Side-chain swaps in a minibinder against a MarR family regulator

The target was a DNA-binding MarR family transcriptional regulator from Lewinellaceae.

Target sequence: MKNEDFGRNGIISDDQFRDLRFNILHSCSWINNSMRQFLLPHGVTPKQYNILRILNDRSPDSLSIQEIRDMLADKMSDASRLVDRLEKKNLISKFPSDHDKRSNRATITTQGRSLLSAINRNRRQLDTMISERLSETEIEHLNTLLDRLK

Starting binder sequence: SSKSEMLSAVVAAGRKESPEDEREAKRIFEAVHKDDPGIEKMSIQEVVKIVLDAISKNPDEEVDDLTVMVYNAIKKAQ

Predicted complex (target, then binder):
């Protein structure tokens, strides 16, 4: 019988499942806080940054506000408000749909693409936050394990 | 320290308005200060005004956007 997974140091117990749920949630909070801090000098929030990436990936095609909402991980986000903030920052262009003038579409601007390039050049700071805590092998293993939970 | 004095003043000013404003003011100041410790060279009154004006004038904004607004205002004031 292969039930030797119980005991100290890496042994699964009833509390280990609760610990796993807790650790994933708190690690997510830590990563989100790290992203907020990293993006602060670039003048965008994490949700705004995600919309810019979505629009950049679809450029030169536009997306409707509903399409953007559907692509966000947090469906409860107010995509219309996020798009309005990005337009005010000149990072996206918002315009009426040809099909329905009450419906808006968005595209990333040259300034928005320039911002994404600047962020990407500094991304090493985010990577270092993880790499100073975990080895390359540990990261590979963790990605594999987390992939099983999807 | 100068960080401690500023944080205390920002938090106290937020507390006078509401517990929510206290929490937002604290979060905003800590994030901005972490990125730009040079904020300690500014007057406490100036920093408090910038933080609390952002909160009061934008009651429906999320704290992350308020933080960006305050960061930009601090940079411009320097």
């Amino acid at each position: 019988m292969k039930n030797e997974d119980f005991g100290r140091n890496g042994i699964i117990s009833d509390d280990q499942f609760r610990d796993l749920r807790f650790n994933i949630l708190h690690s997510c909070s830590w990563i989100n806080n790290s992203m907020r801090q990293f993006l602060l000098p670039h003048g965008v929030t994490p949700k705004q940054y995600n919309i810019l990436r979505i629009l950049n990936d679809r450029s030169p095609d536009s997306l409707s506000i509903q399409e953007i909402r559907d692509m966000l991980a947090d469906k409860m986000s107010d995509a219309s408000r996020l798009v309005d903030r990005l337009e005010k920052k000149n990072l996206i262009s918002k315009f009426p749909s040809d099909h329905d003038k009450r419906s808006n579409r968005a595209t990333i601007t040259t300034q928005g693409r320039s911002l994404l390039s600047a962020i990407n050049r500094n991304r090493r700071q985010l990577d270092t936050m993880i790499s100073e805590r975990l080895s390359e092998t540990e990261i590979e293993h963790l990605n594999t394990l987390l992939d099983r939970l999807k | 320290s100068s960080k401690s004095e500023m944080l205390s003043a920002v938090v106290a000013a937020g507390r006078k308005e509401s517990p929510e404003d206290e929490r937002e003011a604290k979060r905003i100041f800590e994030a901005v200060h972490k990125d730009d410790p040079g904020i300690e060279k500014m007057s406490i009154q100036e920093v408090v005004k910038i933080v609390l004006d952002a909160i009061s004038k934008n009651p429906d904004e999320e704290v992350d956007d308020l933080t960006v607004m305050v960061y930009n205002a601090i940079k411009k004031a320097q």

All structures and outcomes described here were computed, and none was measured in an experiment.

(1) The binder swaps K34T and E62W came out far behind the starting design, the first parent sequence, in the prediction. K34 in helix 2 had rested against target Q37, while loop residue E62 had only grazed target K47 and R81. The variant could not be placed reliably, so neither swap could be singled out.

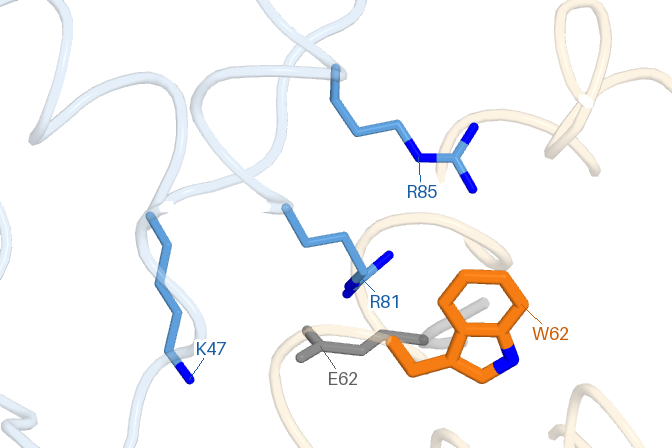
E62W near target K47, R81 and R85, with the old side chain gray, the new one orange and target residues blue. Dashes in these pictures mark polar contacts in a single prediction; the text counts only contacts that most of the models share.

(2) With K34N and V68F, computed binding went down. V68 in helix 5 had packed against target G43. No dependable complex emerged, but a phenyl ring may be too bulky for such a close approach to the target backbone.

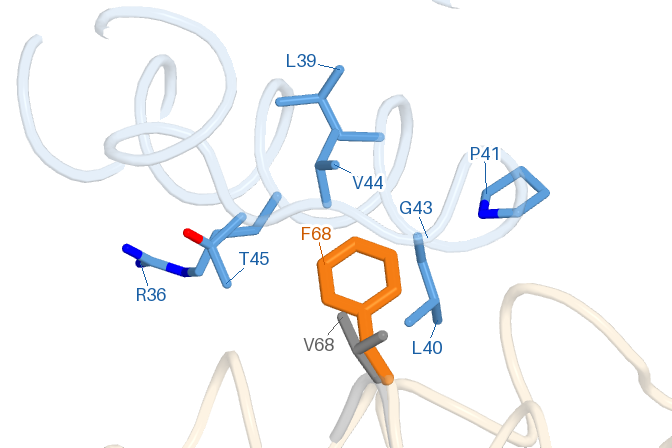
V68F laid onto the parent pose, near target L40, G43 and V44.

(3) Predicted affinity was lower for E61D with Y71W. Loop residue E61 had formed salt bridges with target R81 and R85, and Y71 in helix 5 had covered target L40 and P41. The new arrangement was uncertain; either the shorter acid or the larger ring could have fitted less well.

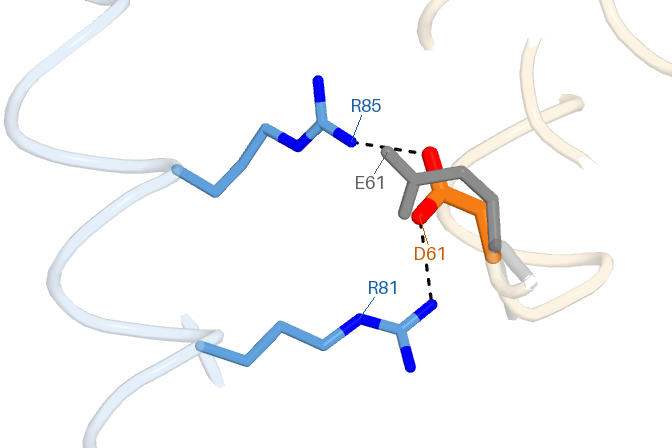
E61D with target R81 and R85.

(4) A31Q alone came out behind in the prediction. A31 in helix 2 had made a backbone hydrogen bond with target Q37. That bond did not involve the alanine side chain, and with no reliable model of the variant, the contacts left the loss unexplained.

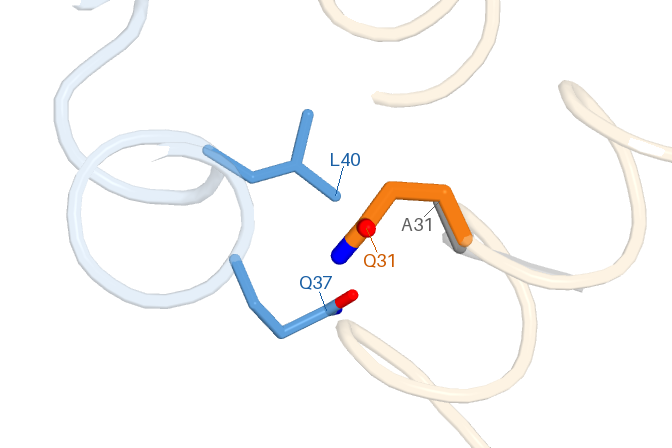
A31Q laid onto the parent pose, beside target Q37 and L40.

(5) V68Q lowered computed binding. A compact nonpolar group against target G43 became a longer, polar amide. The binder's position was left in doubt, but burying an amide without good hydrogen-bond partners would be costly.

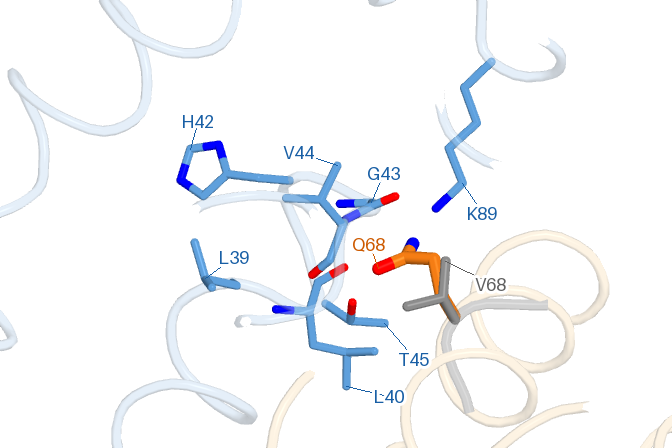
V68Q overlaid on the parent pose, near target L40, G43 and V44.

(6) Predicted affinity was much lower after D65S. D65 in helix 5 had hydrogen-bonded to target Q48, and the variant had no well-defined binding mode. Serine is shorter and uncharged, suggesting that reach, negative charge or both mattered here.

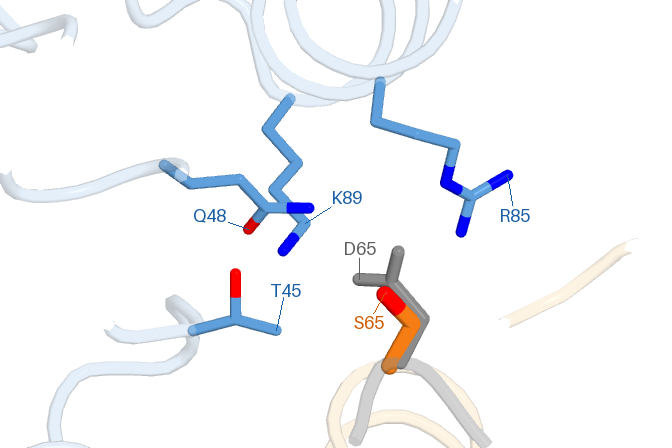
D65S overlaid on the parent pose, with target T45, Q48, R85 and K89.

(7) K34Q and D65Q together fell far behind in the prediction. They replaced the binder residues touching target Q37 and Q48, respectively, and no new contacts could be trusted. Glutamine can still hydrogen-bond, so the missing charge at position 65 was a plausible, though not isolated, cause.

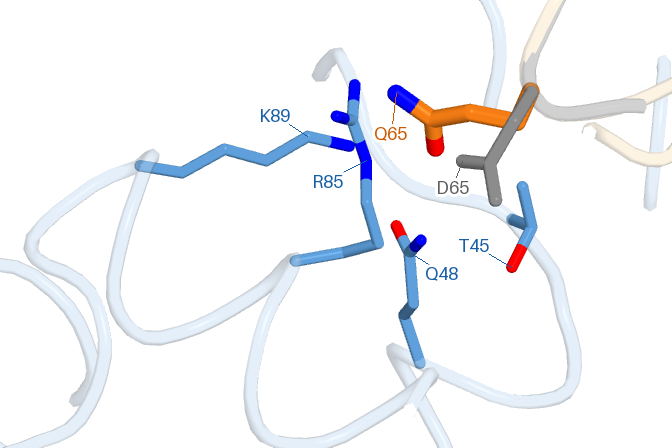
D65Q laid onto the parent pose, with target T45, Q48, R85 and K89.

(8) Computed binding dropped sharply with K34N and D64A. D64 in helix 5 had packed against target R36 and T45 and formed a salt bridge with that arginine. The variant found no clear placement. Alanine cannot make the bridge, although altering the binder's contact with target Q37 may also have contributed.

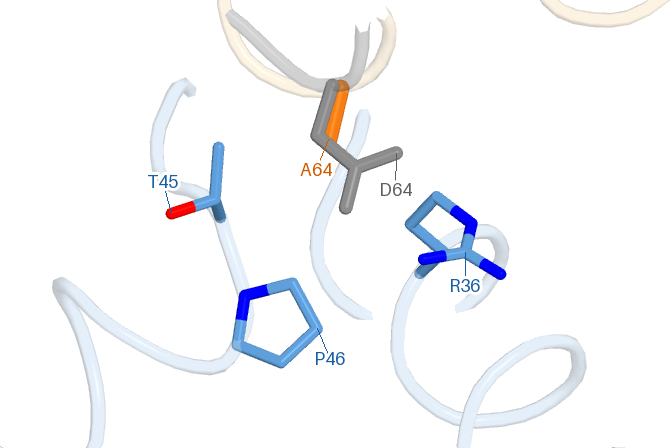
D64A with target R36, T45 and P46.

(9) D64E also gave much lower predicted affinity. The charge was retained, yet the complex could no longer be modelled with confidence. One extra methylene probably misplaced the carboxylate in the space beside target R36 and T45.

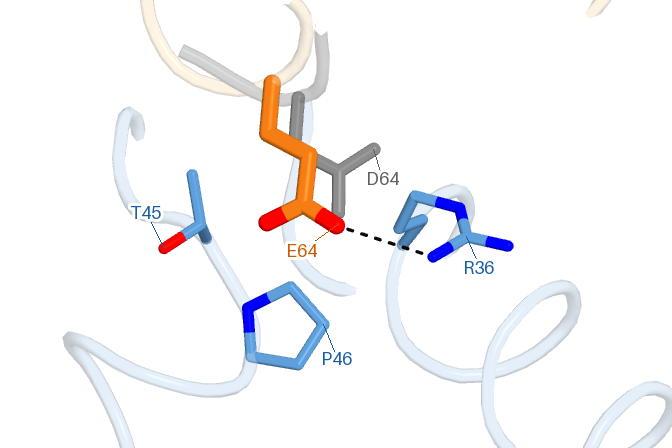
D64E with target R36, T45 and P46.

(10) The pair A31K and V68M came out behind in the prediction. Both put long, flexible side chains where small ones had met target Q37 and G43. The new geometry was unresolved, but the result agreed with steps 2 and 5 in suggesting that binder position 68 suited a compact residue.

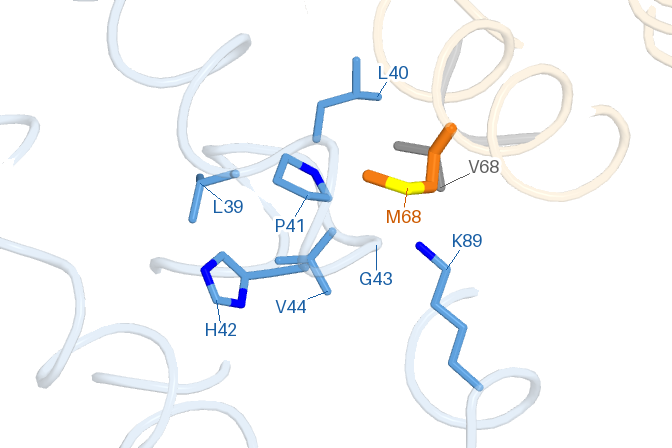
V68M laid onto the parent pose, near target L40, G43 and V44.

(11) D35Q raised computed binding, and the variant became the parent sequence. D35 in helix 2 had packed only against target P41, whereas Q35 also reached L40. A longer, neutral side chain probably suited this nonpolar patch better. Elsewhere, binder D65 gained a salt bridge with target K89, and binder V68 gained contact with target L40.

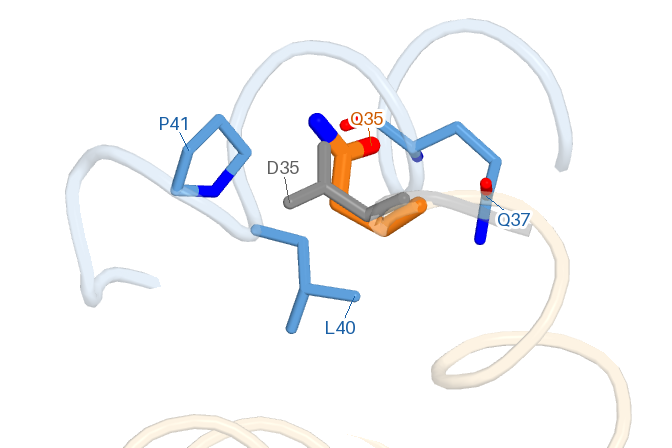
D35Q with target Q37, L40 and P41.

(12) D65L landed far behind the new parent sequence in the prediction. D65 had touched target T45, hydrogen-bonded to Q48 and paired with the charges of R85 and K89. Leucine, which yielded no credible complex, could supply none of those polar interactions.

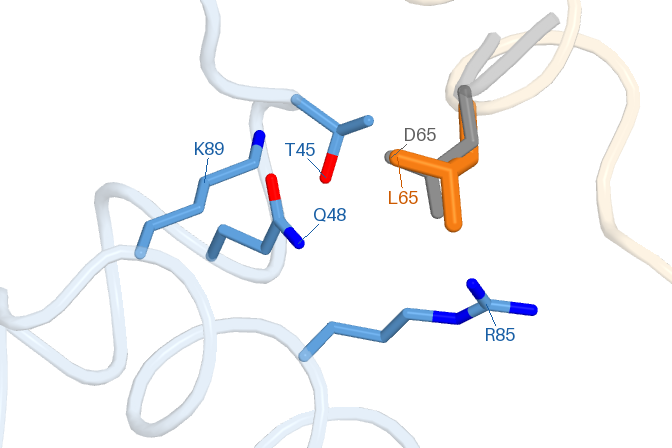
D65L with target T45, Q48, R85 and K89.

(13) Predicted affinity fell steeply with D60Y and Y71A. Loop residue D60 had made a backbone hydrogen bond with target R81, and Y71 had lain over target L40 and P41. With the variant's placement uncertain, the cost could have come from losing an acid near the arginine, losing the ring at 71, or both.

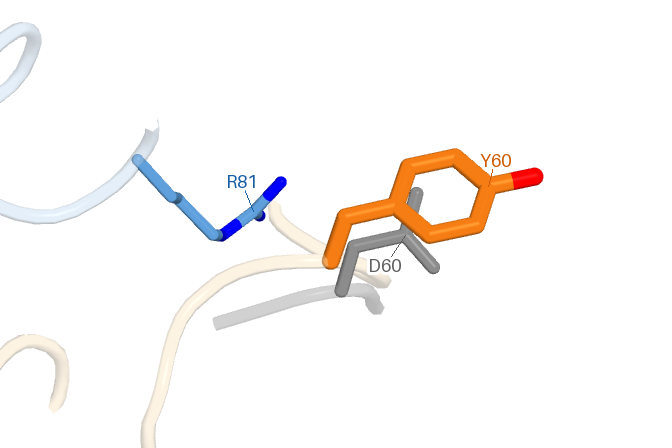
D60Y with target R81.

(14) Y71S by itself sent computed binding far down. Serine kept a hydroxyl but lacked the ring that had covered target L40 and P41. Although no reliable structure resulted, this pointed to nonpolar packing as the tyrosine's main contribution.

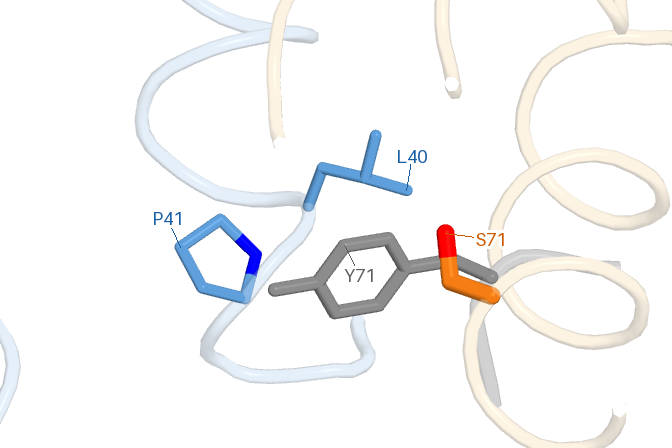
Y71S overlaid on the parent pose, beside target L40 and P41.

(15) R27K with Q35M came out far behind in the prediction. R27 in helix 2 had sat near the like-charged target R36, and lysine preserved that charge. Methionine removed the amide from the binder residue against target L40 and P41. The resulting model was too uncertain to explain the size of the loss.

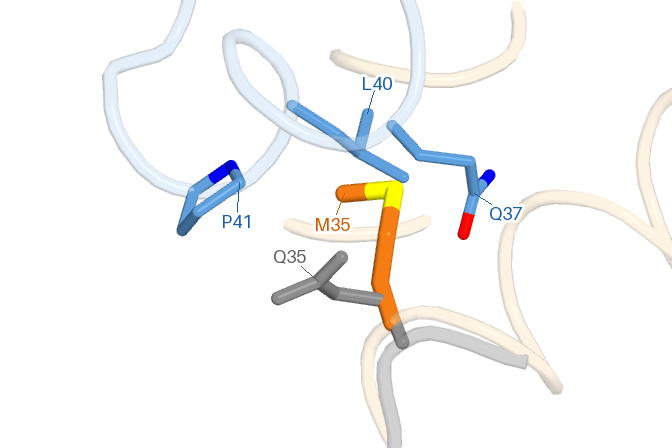
Q35M laid onto the parent pose, with target Q37, L40 and P41.

(16) For A31N with D65Y, predicted affinity was much lower. Asparagine enlarged the binder residue beside target Q37, and tyrosine replaced the acid that had bridged target R85 and K89. New contacts could not be assigned, but the loss resembled those of the other neutral replacements at position 65.

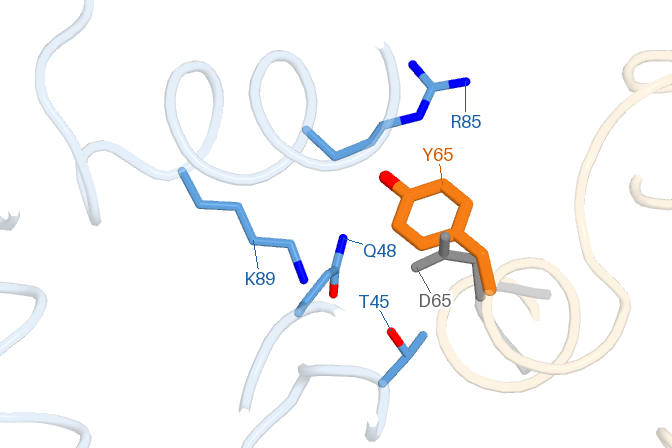
D65Y with target T45, Q48, R85 and K89.

(17) With R27S and A31Q, computed binding went up greatly, and both swaps entered the parent sequence. S27 made no lasting target contact but removed a positive charge near target R36. Q31 kept the backbone hydrogen bond with target Q37, and binder Q35 gained one with the same residue. Since A31Q had fallen behind in step 4, relief of repulsion was a likely contributor. However, that earlier parent lacked Q35, and R27S was never tested alone.

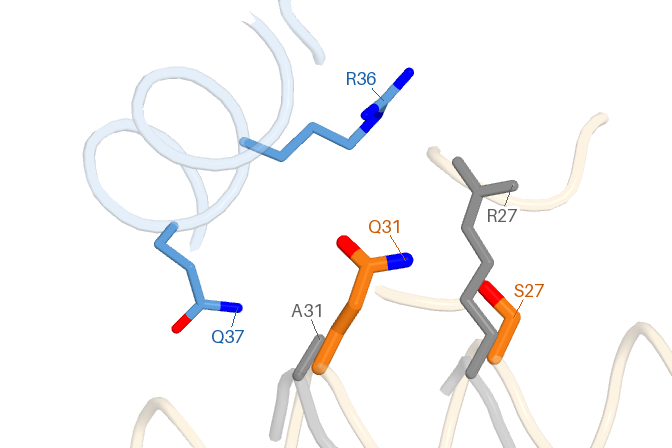
A31Q and R27S with target R36 and Q37.

(18) K34Q and D65E came out ahead in the prediction and were carried forward. Q34 stayed against target Q37 and added a hydrogen bond to target N33. E65 retained the bonds to target Q48, R85 and K89, and packed against R85 in place of T45. Binder Q31 also gained hydrogen bonds to target N33 and Q37, and binder V68 reached target V44. The contrast with step 7 supported a need for charge at position 65, although the parents differed and the gain could not be assigned to either swap.

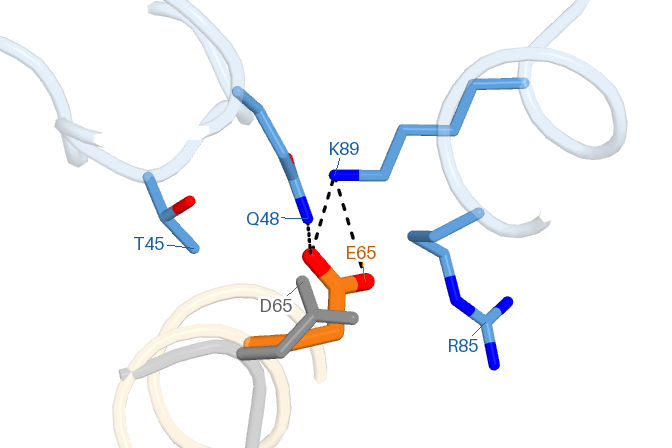
D65E with target T45, Q48, R85 and K89.

(19) N58D made predicted affinity much lower. Loop residue N58 had only brushed target R85, whereas D58 formed a salt bridge with target R81. Binder D60 traded its backbone hydrogen bond to that arginine for a salt bridge, and binder Q31 lost the hydrogen bonds to target N33 and Q37 gained in step 18. The new attraction may have shifted the binder at the expense of helix 2.

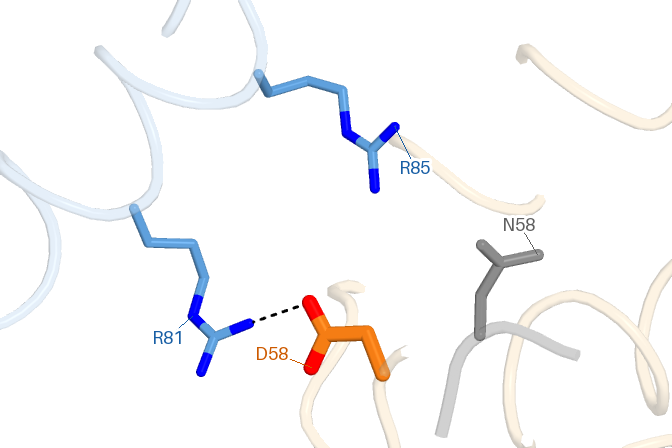
N58D with target R81 and R85.

The best design was that of step 18, which carried R27S, A31Q, K34Q, D35Q and D65E and came out far ahead of the start in the prediction.

Final binder sequence: SSKSEMLSAVVAAGRKESPEDEREAKSIFEQVHQQDPGIEKMSIQEVVKIVLDAISKNPDEEVDELTVMVYNAIKKAQ

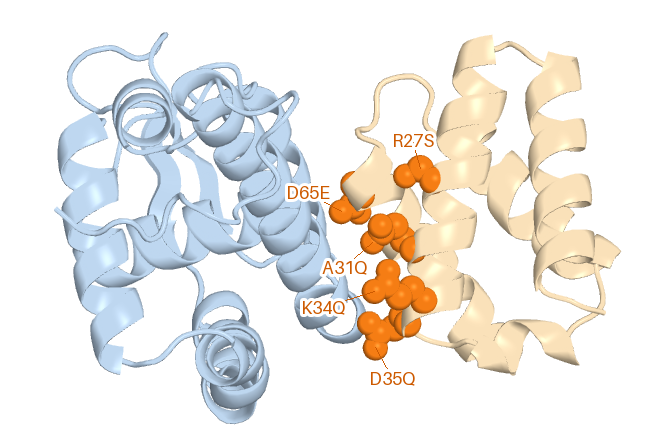
The final complex, with the target pale blue, the binder pale orange and side chains that differ from the start as orange spheres.

The predictions favored a binder with well-placed acids facing the target's basic residues. Position 64 did best as aspartate against target R36, where even glutamate was costly. Position 65 accepted aspartate or glutamate against target Q48, R85 and K89, while every variant with a neutral residue there fell far behind. In the binder loop, D60 and E61 engaged target R81 and R85, respectively, though neither was varied alone.

Against the target patch from L40 to V44, the models favored a compact V68 and an aromatic Y71, with T67 alongside. On helix 2, they favored glutamines at 31, 34 and 35, which together hydrogen-bonded to target N33 and Q37, combined with a small, neutral residue at 27. They argued against longer side chains at 68, small ones at 71 and probably positive charge near target R36. They also disfavored an acid at 58, whose new salt bridge came with lost hydrogen bonds elsewhere.